Binder substitutions against a YCII-related domain-containing protein

Target sequence: MNQYLITAYDFTDEHALERRMAIRPHHLDGASALKANGNFILGGAMLNDEGKMIGSTMVLQFETEEELEAWKQGEPYITQKVWETVDVKPFKVATVS

Starting binder sequence: DEELRRAVSIVWSNADDMENYAEDEEEWDFYLNRIIDYVRAMIKRNEDDEEFLEILEEILEELEEIRESGDREELRDLMEYLKELD

Predicted structure:
Amino acid sequence: MNQYLITAYDFTDEHALERRMAIRPHHLDGASALKANGNFILGGAMLNDEGKMIGSTMVLQFETEEELEAWKQGEPYITQKVWETVDVKPFKVATVS
Amino acid sequence: DEELRRAVSIVWSNADDMENYAEDEEEWDFYLNRIIDYVRAMIKRNEDDEEFLEILEEILEELEEIRESGDREELRDLMEYLKELD
């Protein structure tokens, strides 16, 4: 599979936290579905020095770029404007022991 | 009203996610604090709706007590209460 590093930063308006909290259950359902299909490697919230969520990092894998694009079109943090910016780069997970 | 139902739904669904997905006490505490942050933001935005504000402040008080106690059953009791508000 092709691996991708996703780096996303949230909107910072006064309603941004509400949108993230409202949509987070759907985002996690999507992440669980990705995991069940073998597409999810890791993910987490990026934090500022005060421990507040400012964005997300994910490492996903797909067989094709078409599948990656389908994920982007269906990701509720993208479609519901939780993430303001989304950067996607080719990635290779290192194996360590 | 619709604002109350939305807030109740957000608190309930994120609390449910904590029970389903939080793997340790640090993760549980982290997401509990995110729910508290949300309720505090809603209180600030709804200062002019006395009935809604009273409910939000009651929810916040229960969440803060749950944070101090760490009692998972108190969280479930709050979730049951929230279902009754709908």

All structures and changes in binding described here are computer predictions, not laboratory measurements.

Round 1. The template, meaning the best design so far, is initially the starting binder. In its second helix, Y31 hydrogen-bonds to and lies against target R24, and Y38 rests on target E18 and M21. What does Y31F/Y38H do?

Result: Predicted affinity falls sharply, and no reliable pose emerges. Losing the hydroxyl at 31 or shrinking the ring at 38 could be responsible.

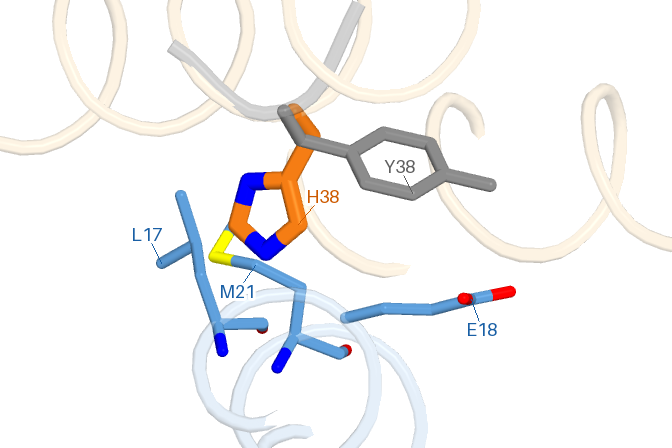
Y38H overlaid on the template's pose near target L17, E18 and M21, with the old side chain gray, the new one orange and target residues blue. In every panel, a dashed line is a polar contact in that particular model; a bond that most other predictions lack is treated as absent in the text.

Round 2. In the binder's first helix, D17 touches target P25 and L28, and Y21 also touches L28. How does D17N/Y21P/Y31F fare, given Y31's hydrogen bond to target R24?

Result: There is a large fall in predicted affinity, with no dependable placement. Proline probably disturbs the helix, though its effect is not isolated.

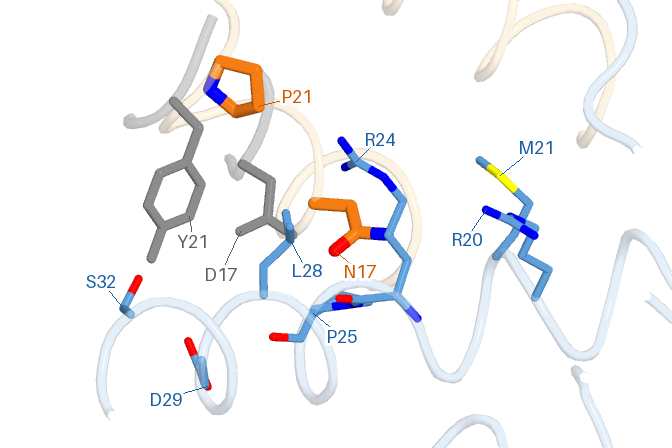
D17N and Y21P overlaid on the template's pose near target R24, P25, L28 and D29.

Round 3. Binder I10 sits against M21 and A22 in a target helix, and binder Y21 against L28 farther along it. What follows from I10Y/Y21H?

Result: Predicted affinity falls steeply, and the binder's position becomes uncertain. Tyrosine may be too bulky at 10, or histidine may cover the leucine poorly.

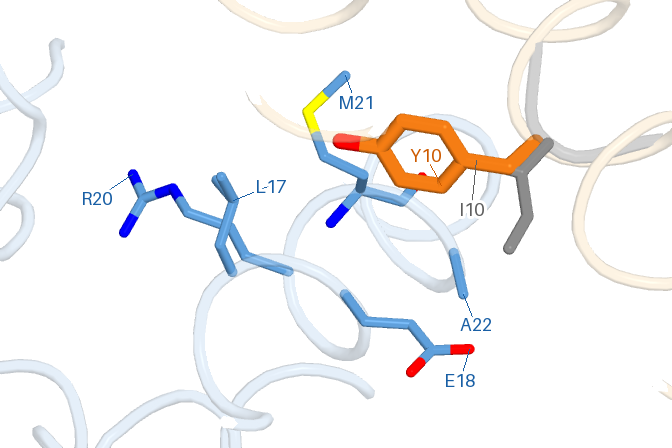
I10Y overlaid on the template's pose near target E18, M21 and A22.

Round 4. F30, in the binder's second helix, contacts L47 on a target strand and M53 on a target loop. What is the effect of F30L?

Result: This substitution alone brings a large fall in predicted affinity and leaves no convincing pose. Leucine is hydrophobic too, so the patch seems to need the size or flat face of the ring.

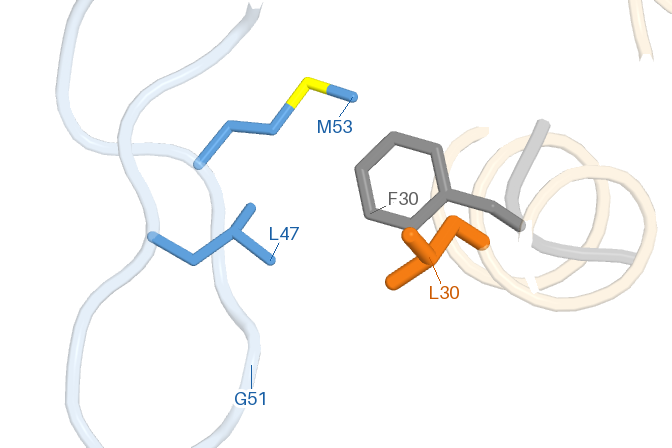
F30L beside target L47, G51 and M53.

Round 5. Binder R34 lies on target M21 and M53, close to the like charge of target K52. A41, two turns along, has no steady contact. What happens with R34Q/A41H?

Result: Predicted affinity rises, and this becomes the template. Q34 keeps both methionine contacts, while H41 reaches target L17 and hydrogen-bonds to the backbone of target E14. Binder Y31 gains contact with target L28, and binder R45 stops packing against target H15. Relief of charge repulsion, the added histidine contacts or both may account for the gain.

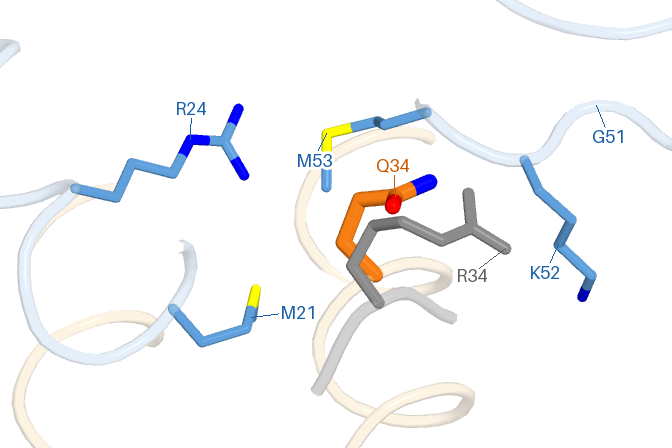
R34Q among target M21, R24, K52 and M53.

Round 6. R6, in the binder's first helix, forms a salt bridge with target E18, and I35, in the second, only grazes target M21. How does R6W/I35M compare?

Result: Predicted affinity falls a long way, and the model cannot place the binder reliably. Tryptophan cannot make the salt bridge, a plausible cost, although M35 may contribute.

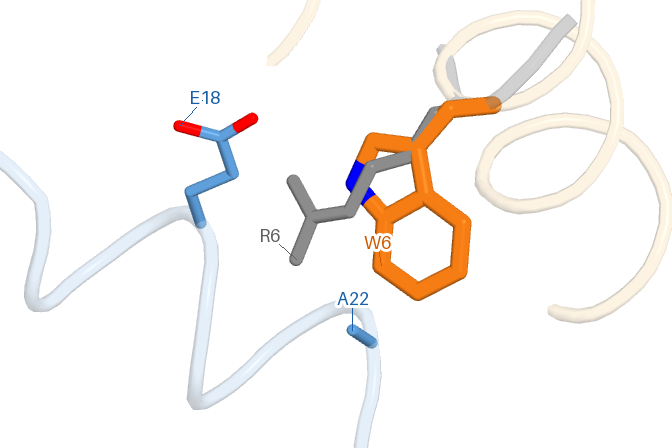
R6W near target E18 and A22.

Round 7. The ring of binder Y38 rests on target E18 and M21. What comes of removing its hydroxyl with Y38F?

Result: A rise in predicted affinity makes this the new template. F38 keeps both contacts, and binder R45 settles against target H15 again. The hydroxyl had no hydrogen bond to the target, so a fully nonpolar ring probably suits this spot beside methionine better.

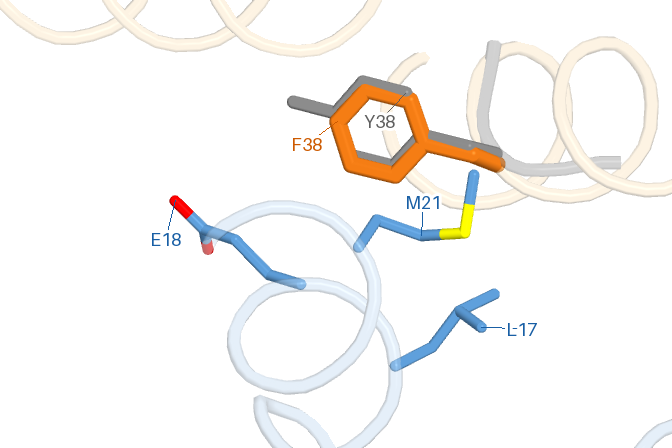
Y38F beside target L17, E18 and M21.

Round 8. Binder F30 covers target L47 and M53, while M42, in the same helix, leans on target E18. What does F30M/M42H do?

Result: Predicted affinity falls heavily, with no trustworthy pose. Losing the ring at 30 is a likely cause, as in round 4, but H42 is not tested separately.

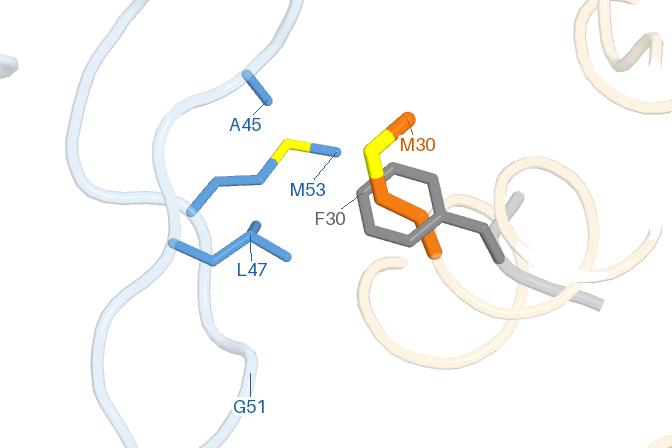
F30M near target A45, L47 and M53.

Round 9. Binder Y21 now touches target L28 and hydrogen-bonds to target D29. Binder R45 packs against and hydrogen-bonds to target H15, and forms a salt bridge with target E18. How does Y21D/R45H fare?

Result: The fall in predicted affinity is large. D21 makes no steady contact, H45 touches only target E14, and binder D17 comes away from target P25 and L28. Both ends of the interface appear to loosen, and D21 may also be repelled by target D29.

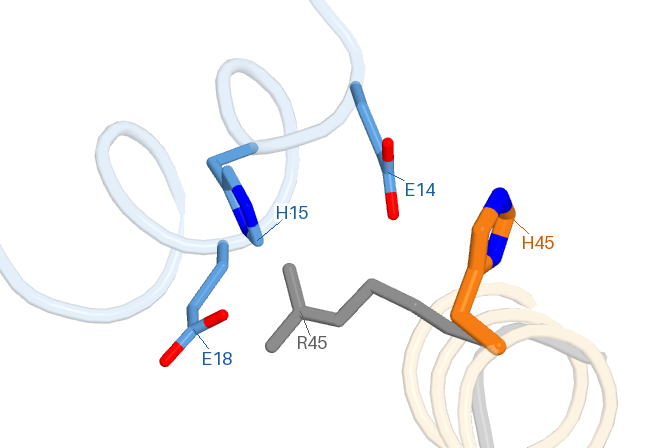
R45H near target E14, H15 and E18.

Round 10. In the binder's second helix, Y31 lies against target R24, Q34 touches target M21 and M53, and I35 brushes M21. What follows from Y31L/Q34Y/I35K?

Result: Predicted affinity falls sharply, and the pose is unresolved. A lost ring at 31, added bulk at 34 or a positive charge at 35 could each disturb this central stretch.

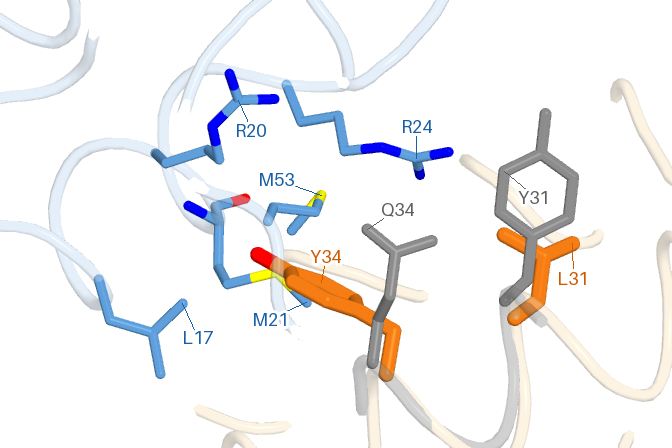
Q34Y and Y31L overlaid on the template's pose near target M21, R24 and M53.

Round 11. Binder Q34 meets target M21 and M53, H41 contacts target L17 and the E14 backbone, and M42 touches target E18. What happens with Q34V/H41N/M42R?

Result: No credible pose remains, and predicted affinity falls far below the template's. The shorter side chains at 34 and 41 may fail to reach their partners, but the three effects cannot be separated.

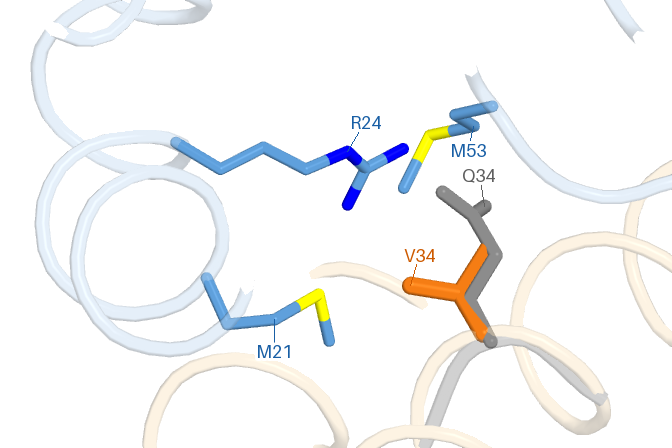
Q34V overlaid on the template's pose near target M21, R24 and M53.

Round 12. Binder D17 lies against target P25 and L28, and Q34 against target M21 and M53. What is the effect of two aromatic substitutions, D17F/Q34Y?

Result: Predicted affinity falls steeply. Both rings keep the old contacts, Y34 adds target L17, and binder Y31 hydrogen-bonds to target R24. However, binder Y21 loses target L28 and D29, suggesting that the extra bulk displaces the first helix.

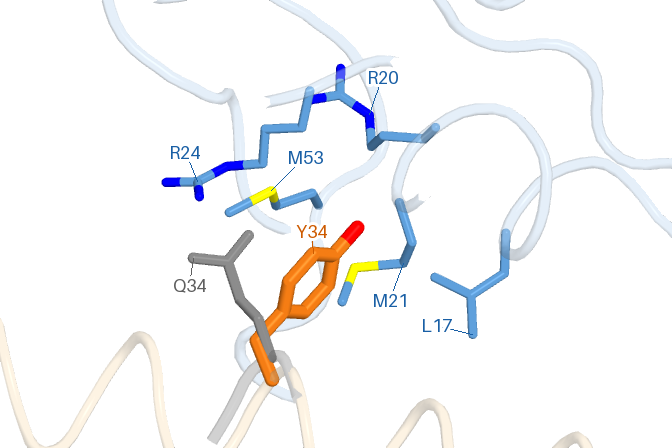
Q34Y among target L17, M21, R24 and M53.

Round 13. Two binder residues meet target E18: R6 through a salt bridge and M42 through packing. How does R6E/M42I compare?

Result: Predicted affinity falls, though less drastically than in the earlier losses. I42 still touches E18, whereas E6 has no steady contact. Replacing an attractive charge with a repulsive one is the likelier explanation.

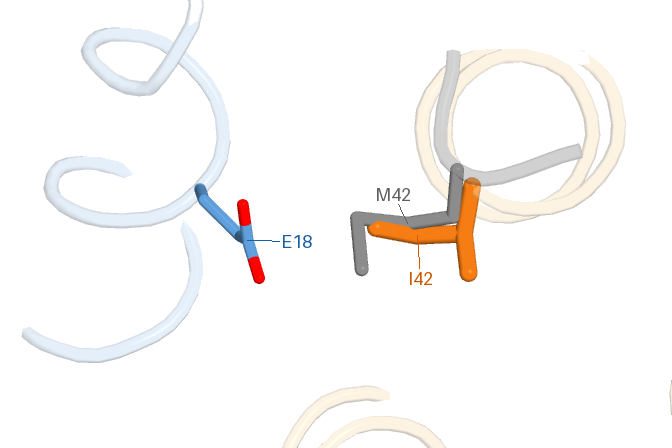
M42I beside target E18.

Round 14. Binder I10 contacts target M21 and A22, D37 forms a salt bridge with target K52, and F38 rests on target E18 and M21. What does I10N/D37E/F38A do?

Result: A large fall in predicted affinity comes with an uncertain pose. E37 preserves the charge, so suspicion rests mainly on stripping two hydrophobic side chains from around target M21.

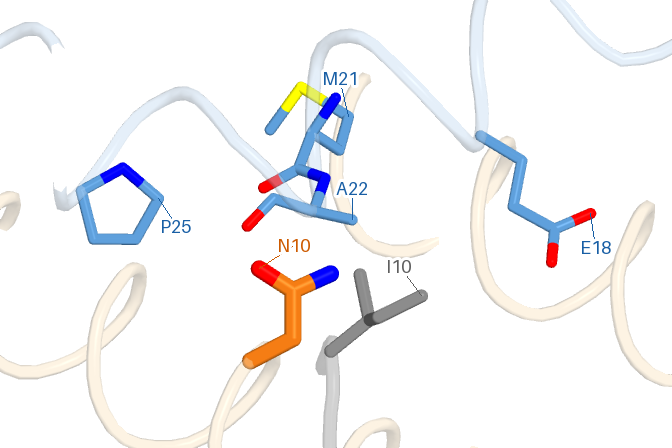
I10N near target E18, M21, A22 and P25.

Round 15. Binder F30 covers target L47 and M53, D37 pairs with target K52, and R45 engages target H15 and E18. What comes of F30K/D37Q/R45A?

Result: Predicted affinity falls heavily. K30 and A45 make no steady contact, Q37 lies against K52 without a salt bridge, and binder Q34 gains a hydrogen bond to target R24. That bond seems too little to offset the losses at 30 and 45.

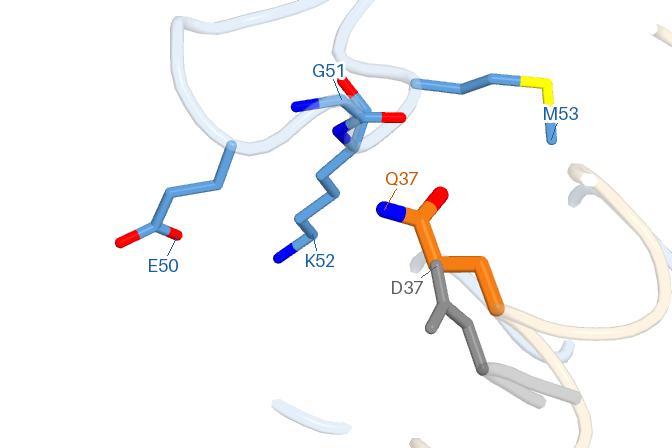
D37Q near target E50, G51, K52 and M53.

Round 16. Binder D17 touches target P25 and L28, D37 has its salt bridge to target K52, and L75, in the fourth helix, has no steady target contact. How does D17S/D37Y/L75A fare?

Result: Predicted affinity rises, and all three substitutions enter the template. Y37 lies against target L17 and K52, S17 only skims its former partners, and A75 makes no steady contact. Binder N14 gains target P25, Y21 gains target S32, and Q34 hydrogen-bonds to the backbone of target G51, while R45 loses its packing against target H15. The ring at 37 may outweigh the salt bridge, and the small serine may let the first helix sit closer, but neither is isolated.

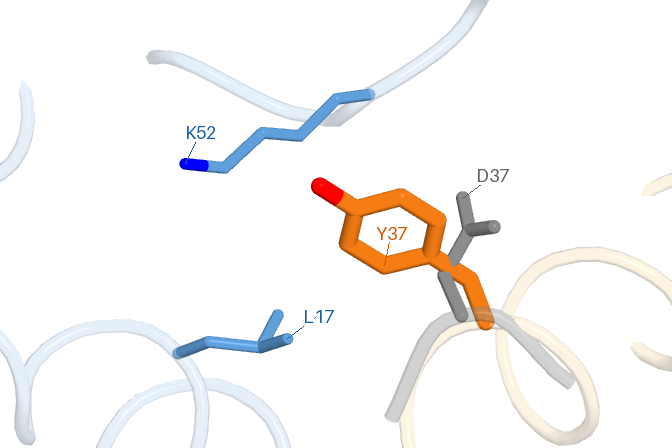
D37Y beside target L17 and K52.

Round 17. Binder I10 rests on target M21 and A22, Q34 contacts target M53 and the G51 backbone, and I35 grazes target M21. What follows from I10A/Q34R/I35R?

Result: Predicted affinity falls sharply, leaving no reliable pose. Alanine probably covers M21 poorly, and two arginines add positive charge near target R24 and K52. The starting binder does have a pose with R34, so that residue alone may not explain the loss.

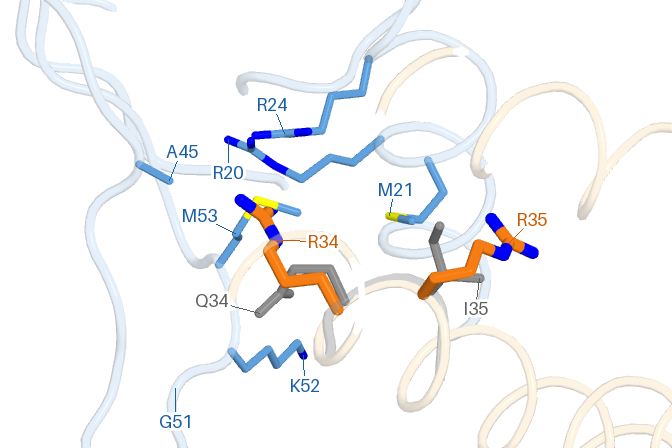
Q34R and I35R overlaid on the template's pose near target M21, R24, K52 and M53.

The best design overall comes from round 16 and carries D17S/R34Q/D37Y/Y38F/A41H/L75A. Its modelled interface is confident, and its predicted affinity is far above that of the starting binder.

Final binder sequence: DEELRRAVSIVWSNADSMENYAEDEEEWDFYLNQIIYFVRHMIKRNEDDEEFLEILEEILEELEEIRESGDREEARDLMEYLKELD

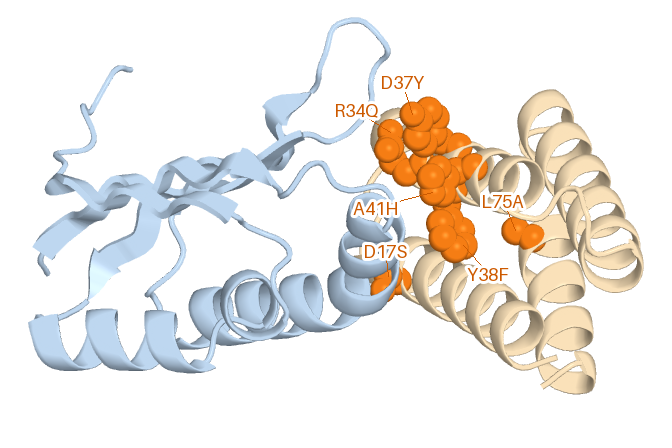
The final complex, with the target pale blue, the binder pale orange and side chains that differ from the start shown as orange spheres.

For this target, the predictions favor two binder helices that cover its exposed hydrophobic side chains. The clearest evidence, from single substitutions, supports phenylalanine at 30 against target L47 and M53, and at 38 against target E18 and M21. Combined substitutions suggest keeping a medium hydrophobic residue such as I10 on target M21 and A22, along with Y21 and Y31 around target L28. They also support a small residue at 17, neutral glutamine at 34, and tyrosine at 37 and histidine at 41 to cover target L17.

Among polar contacts, the predictions favor arginines at binder positions 6 and 45 to pair with target E18. Binder N14 hydrogen-bonds to the backbone of target M21 but is never varied. The changes to avoid are losing the ring at 30 and, less certainly, adding bulk at 17 and 34, placing proline in the first helix, or putting negative charge near target E18 and D29 or positive charge near target R24 and K52.